# Editing a nanobody against a Prevotellaceae HEAT repeat protein

The target was a HEAT repeat domain-containing protein from Prevotellaceae.

Target sequence: MSTNIKKKRLLDIAILCEQDGDTCQAASLYGDILMAESPTTIKQILNSPNDNTILNQAYQGLLRMAASKDECTWEMASQILGDLRAMFG

Starting nanobody, numbered sequentially along the chain: EVQLVESGGGLVQAGGSLRLSCAASGRTVSDLSVGWFRQAPGKERTFVARIFRILGKTYYADSVKGRFTISRDNAKNTVYLQMNSLKPEDTAIYYCAASLPVPGEPPPQYWGQGTQVTVSS

The two are predicted to dock like this:
Amino acid sequence: MSTNIKKKRLLDIAILCEQDGDTCQAASLYGDILMAESPTTIKQILNSPNDNTILNQAYQGLLRMAASKDECTWEMASQILGDLRAMFG
Amino acid sequence: EVQLVESGGGLVQAGGSLRLSCAASGRTVSDLSVGWFRQAPGKERTFVARIFRILGKTYYADSVKGRFTISRDNAKNTVYLQMNSLKPEDTAIYYCAASLPVPGEPPPQYWGQGTQVTVSS
């Protein structure tokens, strides 16, 4: 089975968690989609803000979560975004 | 100020196991989110695993899922990376990194010196 099918299922769950207000878990699930990716893929996502790929949707989800006033959500998202950035160092 | 010291690296045969330790000082490890990264020669640094301060949530890169386990021992102020079923492609310098939830300062803010893991065929 394609890894895109597995990531699509995770994306659907993350979106449902976000809609239900379980935003810290949503941030965690968006992170699960992205943290496995290579630095080359992550660099492309960070430099290409558009379209509906599963990876771009997960990244946009993290950006929404990083703007949250909920401490769990904000902390989770900001640290995941930091880890993605740290792959380049 | 947080200081991190890695240990437990070494040479091991493929299929073998190692446990890396990341000993924290300056802050209680339960106040930190701690991650492991690795860098092979000539390659970019990659994410391996993270254990979050909040609820002890864990993440793993796909390449290590099922083989590596990150854990935290608050009594010893230490984070561990248990590495099983090691492969030659796991050969790298392994770094632990700690994150504090400080608005405006991008995590991770603290890094260890690294410990070499070499997996021979």

All structures and binding outcomes here were computed, not measured.

## Round 1: K57R+V102T

Binder K57, in CDR2, hydrogen-bonded to target S28 and lay against M76; V102, in CDR3, grazed target W74. The prediction was that binding went up, and the pair joined the baseline.

R57 lay against target C24 and C72, while binder I54 and Y59 gained hydrogen bonds to target E75 and D32. T102 remained peripheral, so a better-seated CDR2 may explain the gain, though neither edit was tested alone.

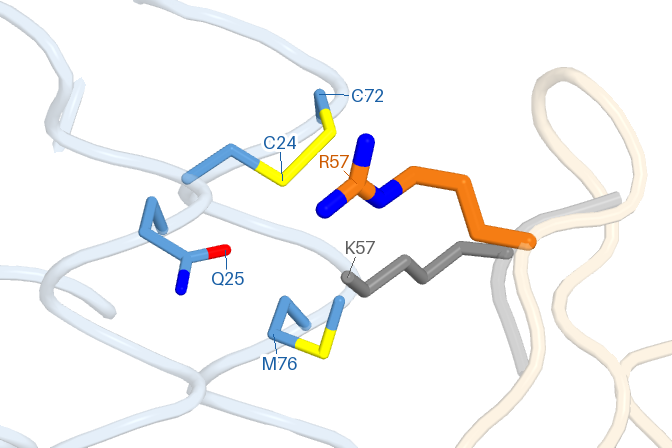
K57R near target C24, C72 and M76, with the old side chain overlaid in gray, the new one orange and target residues blue. Here and below, any dashes link polar atoms that lie close in one sampled model; the text follows the consensus of the predictions, so the two can differ.

## Round 2: F52G+E105T

F52, in CDR2, rested on target E75, M76 and Q79; E105, in CDR3, salt-bridged target R85. Predicted binding suffered badly, and the baseline stood.

The variant could not be placed reliably. Glycine may have left a hollow where the ring had covered the target helix.

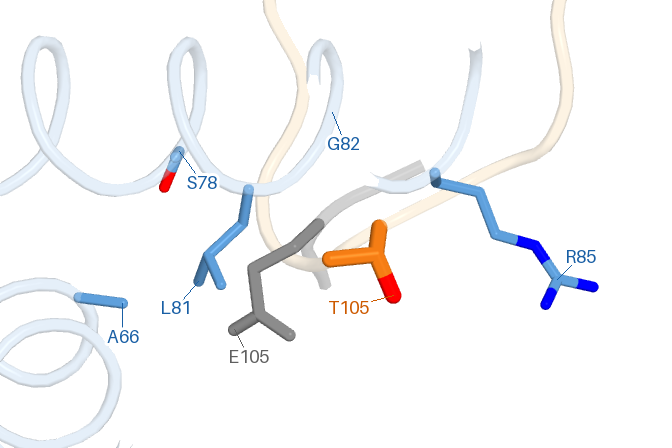
The E105T site, with target A66, S78, L81 and R85.

## Round 3: S33G+F52Y

S33, in CDR1, skimmed target E75 and Q79, both also touched by F52. The pair made a far poorer predicted binder and was dropped.

G33 only brushed target Q79, Y52 traded target E75 for I80, and binder I54 lost its backbone bond to E75. The added hydroxyl may have displaced CDR2, though glycine could also have contributed.

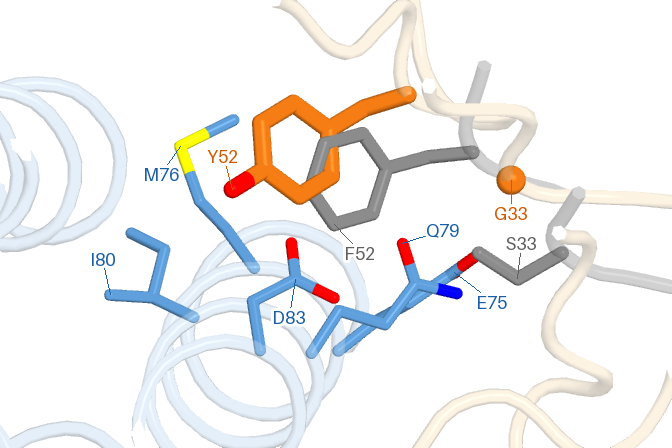
S33G+F52Y beside target E75, M76, Q79 and I80.

## Round 4: R50L+Y59Q

In CDR2, R50 salt-bridged target D83, while Y59 contacted target S28, M35 and I80 and hydrogen-bonded to G31 and D32. Modelled binding deteriorated sharply, so neither edit was kept.

No dependable structure emerged. Losing a charge pair and a broad aromatic contact together probably removed too much support.

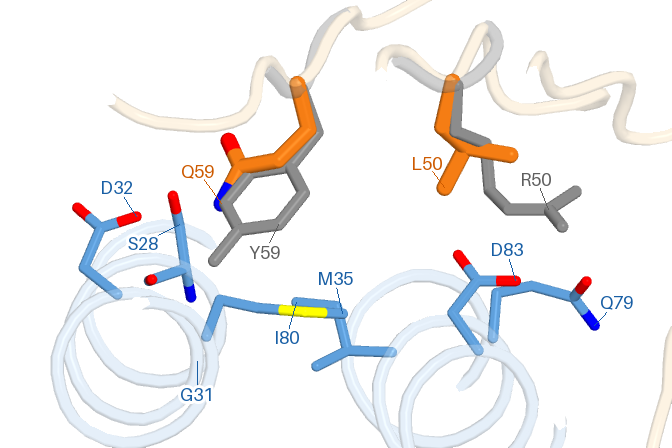
R50L+Y59Q overlaid on the baseline pose, near target D32, M35, I80 and D83.

## Round 5: Y59L+E105D

Y59 spanned target D32, M35 and I80; E105 touched target A66, S78, L81 and R85. Per the model, the pair probably lowered affinity greatly, and it was discarded.

The binding geometry was uncertain. Aspartate kept the charge, whereas leucine lacked tyrosine's ring and hydroxyl, making Y59L a plausible but unproven cause.

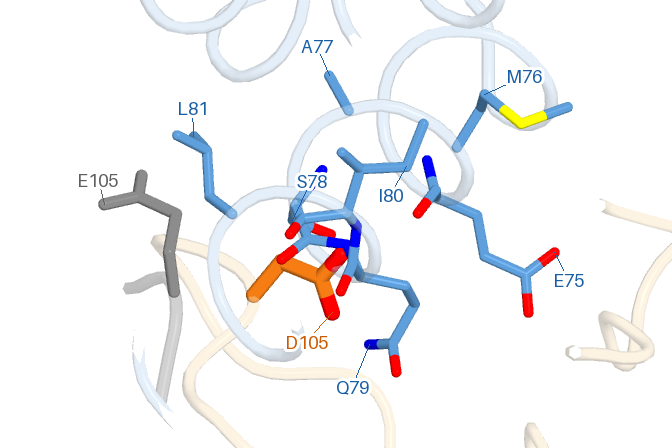
E105D overlaid on the baseline pose, with target residues E75 through L81.

## Round 6: R53I+P108L

R53, in CDR2, salt-bridged target E71 and E75; P108, in CDR3, lightly touched target G82, D83 and A86. Predicted binding was severely impaired, leaving the baseline unchanged.

The new contacts could not be trusted. Isoleucine's inability to pair with the glutamates may have mattered, as may the loss of proline's rigidity.

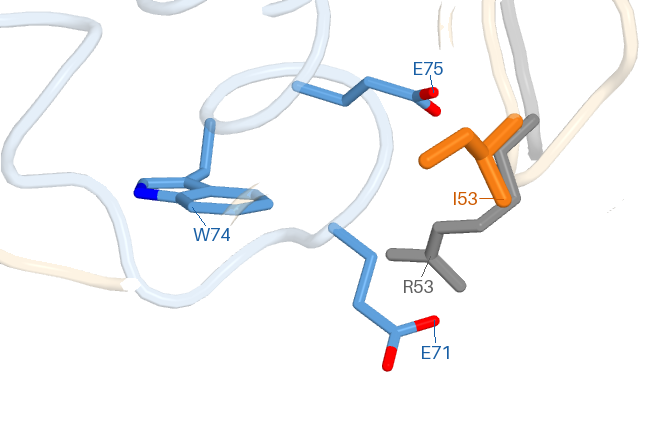
The R53I site, with target E71, W74 and E75.

## Round 7: R57Y+S99Y

R57 lay against target C24 and C72, and S99, in CDR3, grazed target Q79. The computed call was that binding fell steeply, and both edits were dropped.

Y57 added target M76, and Y99 hydrogen-bonded to target Q79 and D83. However, binder F52 and I54 lost interactions with target E75, suggesting that the added bulk disturbed CDR2's fit.

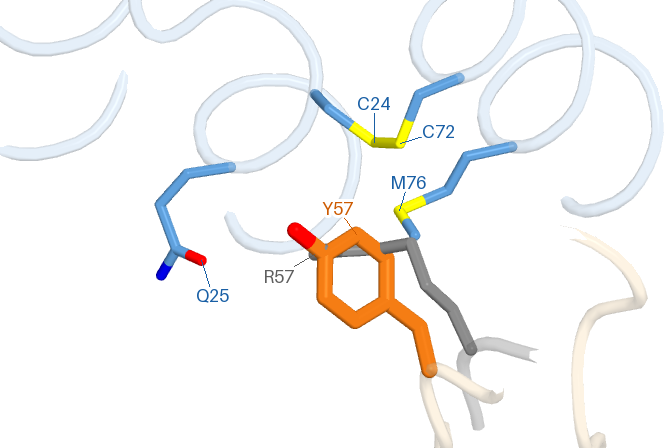
R57Y beside target C24, C72 and M76.

## Round 8: E105I

E105 held target R85 through a salt bridge and a backbone hydrogen bond. Predicted binding was essentially unaffected, and the baseline kept glutamate.

I105 retained the backbone bond and lay against target L81 and R85. The salt bridge therefore seemed dispensable, or replaceable by nonpolar contact.

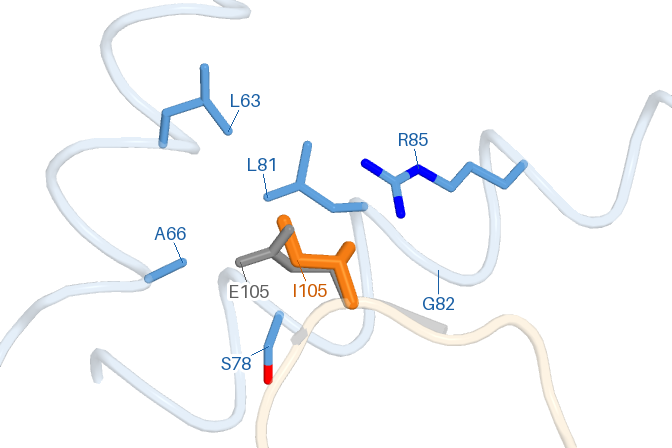
E105I among target A66, L81 and R85.

## Round 9: F52Y+L100K

F52 covered target E75, M76 and Q79, while L100, in CDR3, scarcely reached Q79. The variant was a much poorer modelled binder than the baseline and was set aside.

Without a reliable pose, contacts could not explain the loss or apportion it between hydroxyl and lysine.

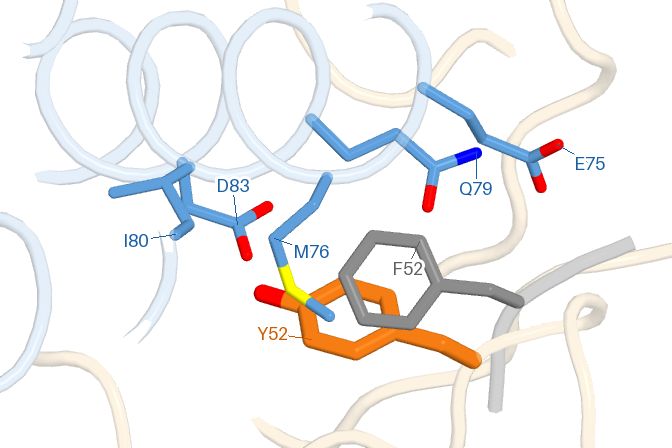
The F52Y site, with target E75, M76, Q79 and D83.

## Round 10: Q109Y

Q109, in CDR3, had no lasting contact with the target. Predicted binding improved, and Y109 entered the baseline.

Tyrosine lay over target G82 and A86 and hydrogen-bonded to Q79 and D83. Binder R50 also gained a bond to target Q79, although E105 lost some contacts. The small glycine and alanine probably left room for a ring against the helix.

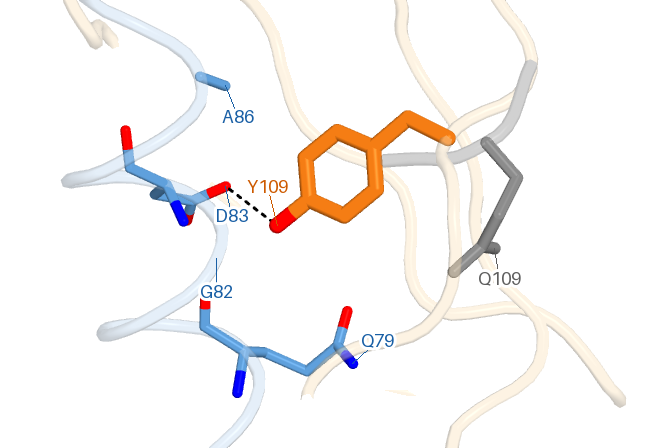
Q109Y beside target Q79, G82, D83 and A86.

## Round 11: Y109N

Y109 bonded to target Q79 and D83 and covered G82 and A86. Per the model, asparagine probably left affinity about the same; tyrosine stayed.

N109 only brushed target D83 and A86. The contacts did not explain this tolerance, which showed that the ring was not essential in the model.

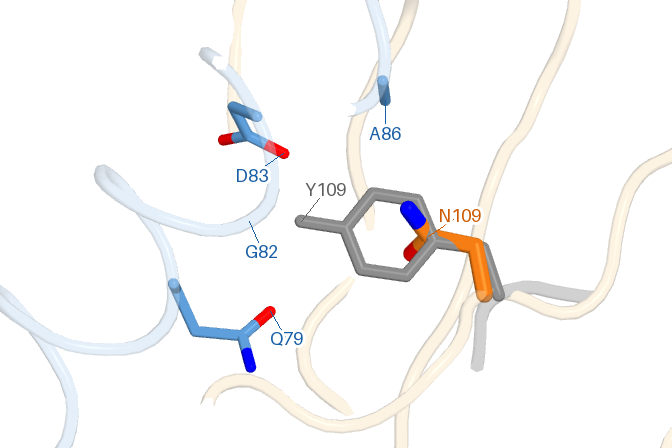
Y109N near target Q79, G82, D83 and A86.

## Round 12: F52W+G104M

F52 sat on target E75, M76 and Q79; G104, in CDR3, shared a backbone hydrogen bond with target A66. Computed binding was heavily impaired, and the baseline stood.

W52 exchanged target E75 for I80, M104 lost the backbone bond, and binder R53 and I54 lost theirs to E75. Either larger side chain could have crowded its loop out of position.

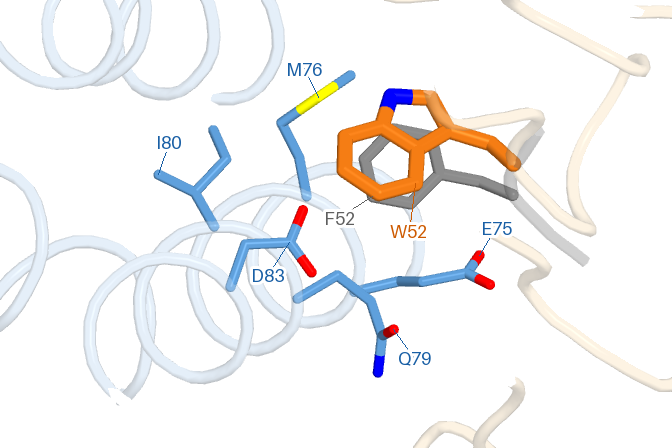
F52W against target E75, M76, Q79 and I80.

## Round 13: S33K+R50N

S33 and R50 both hydrogen-bonded to target Q79, and R50 also paired with target D83. The prediction put binding far down, so neither edit was retained.

No trustworthy pose resulted. Asparagine could not supply the salt bridge, and lysine may have been too long for serine's place.

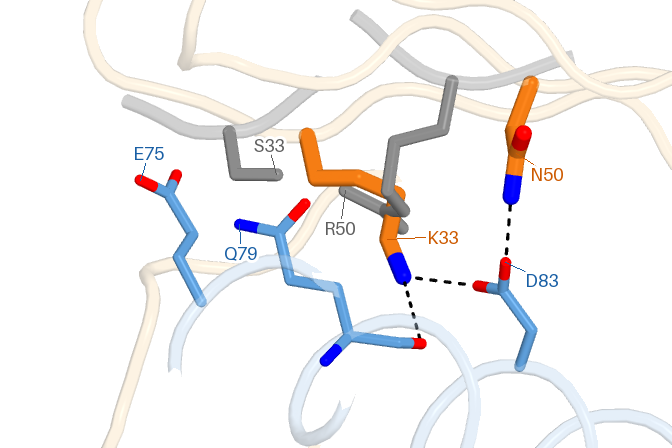
The S33K+R50N sites, with target E75, Q79 and D83.

## Round 14: R50S+Y109K

R50 and Y109 both engaged target Q79 and D83. Modelled binding suffered greatly, and the pair was rejected.

S50 hydrogen-bonded to target D83 and K109 salt-bridged it, but the binder shifted, losing contacts with target E75. A positive charge supplied from elsewhere apparently could not replace R50.

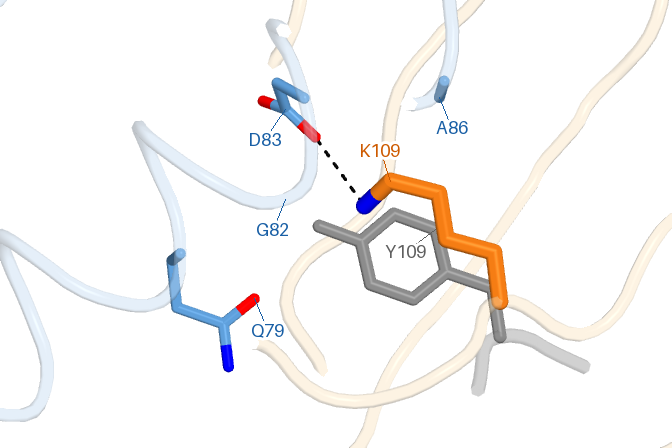
Y109K near target Q79, G82, D83 and A86.

## Round 15: I54S+L55K

In CDR2, I54 touched target E71, C72 and E75, while L55 made no persistent contact. The pair made a better predicted binder and became the baseline.

S54 kept the backbone bond to target E75 and added a side-chain bond, although binder R53 lost its E75 salt bridge. K55 found no steady partner. A hydroxyl and a nearby positive charge plausibly suited this acidic patch, but their contributions were not separated.

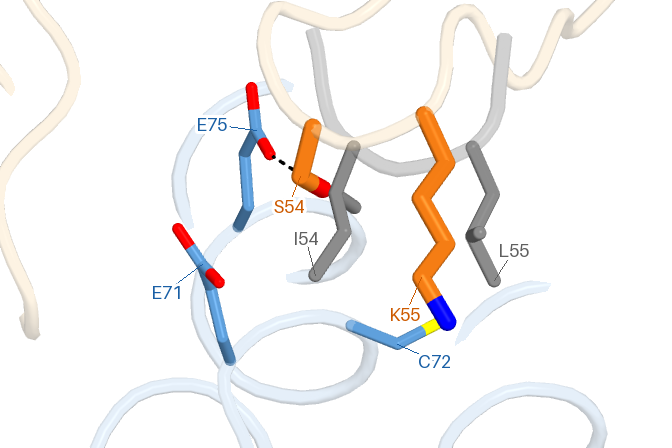
I54S+L55K beside target E71, C72 and E75.

## Round 16: Y109D

Y109 contacted target Q79, G82, D83 and A86. Predicted binding deteriorated, and tyrosine remained.

D109 made no stable contact. Since similarly sized asparagine had been tolerated, repulsion from target D83 was a likelier cause than loss of the ring.

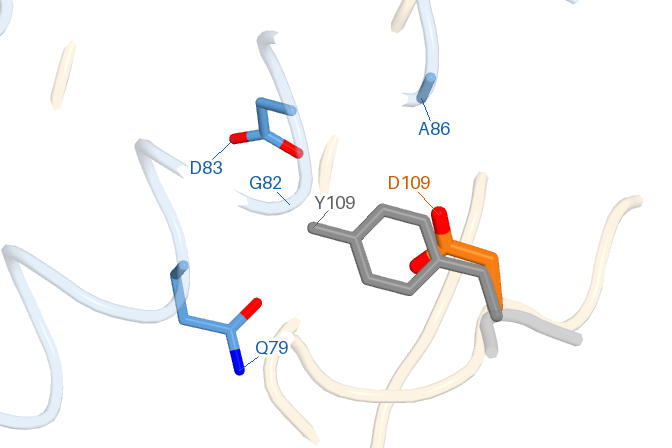
Y109D near target Q79, G82, D83 and A86.

## Round 17: S99Q

S99 now hydrogen-bonded to target Q79. Per the model, the edit probably lowered affinity, and serine stayed.

Q99 lost that bond and merely grazed its partner. As with the earlier tyrosine, the longer side chain may have fitted poorly.

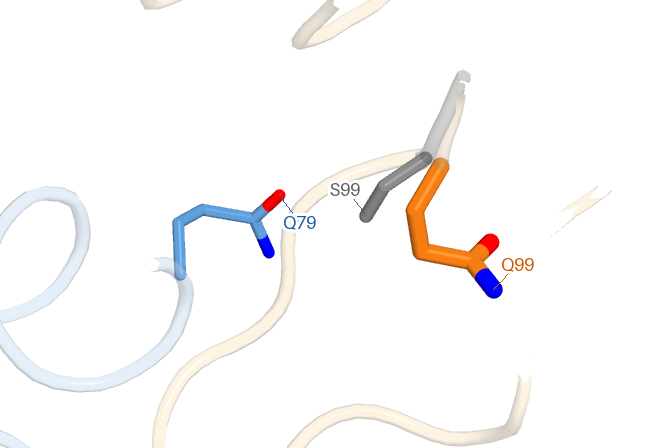
S99Q beside target Q79.

## Round 18: F52Y

F52 still rested on target E75, M76 and Q79. Computed binding was impaired, so phenylalanine was kept.

Y52 touched the same residues, leaving the loss unexplained by contacts alone. Burying a hydroxyl without a partner could account for it, consistent with both earlier pairs containing F52Y.

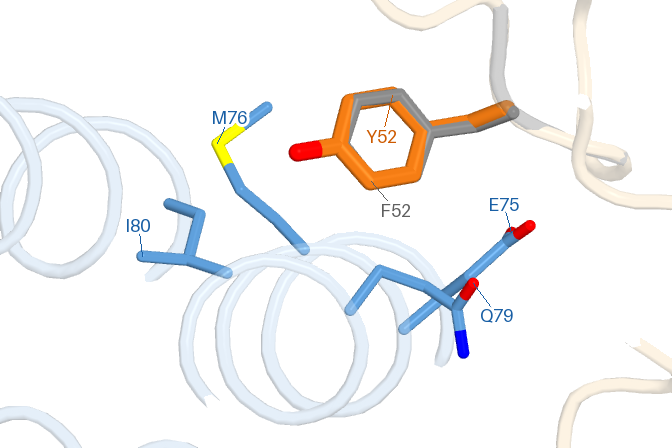
F52Y against target E75, M76, Q79 and I80.

## The resulting design: I54S+L55K+K57R+V102T+Q109Y

The best design came from round 15 and was predicted to bind far better than the start, with a confidently modelled interface.

Final sequence: EVQLVESGGGLVQAGGSLRLSCAASGRTVSDLSVGWFRQAPGKERTFVARIFRSKGRTYYADSVKGRFTISRDNAKNTVYLQMNSLKPEDTAIYYCAASLPTPGEPPPYYWGQGTQVTVSS

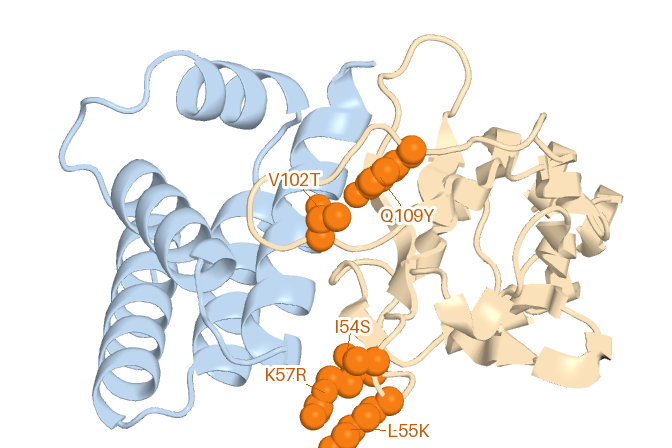
The final complex, with the target pale blue, the binder pale orange and the edited side chains as orange spheres.

## What this target wants from a binder

The predictions favored a close CDR2 fit along target E71 to D83. On the binder, that meant arginine at 50 for target D83, phenylalanine at 52 over target M76 and Q79, and basic R53 and small, polar S54 at target E71 and E75. Binder R57 touched target C72, and Y59 linked target D32 and I80. Except for F52, these preferences rested on paired edits.

Small hydrogen-bonding side chains were favored at binder 33 and 99, facing target Q79. Binder 109 accepted tyrosine or asparagine, and 105 accepted glutamate or isoleucine. Framework F37, F47 and W111 supplied aromatic contacts but were never varied.

The predictions argued against negative charge at 109, a hydroxyl on the ring at 52 and extra bulk at 99. They also disfavored every pair that replaced R50, R53, Y59 or G104, and added contacts did not pay when CDR2 lost its backbone hold on target E75.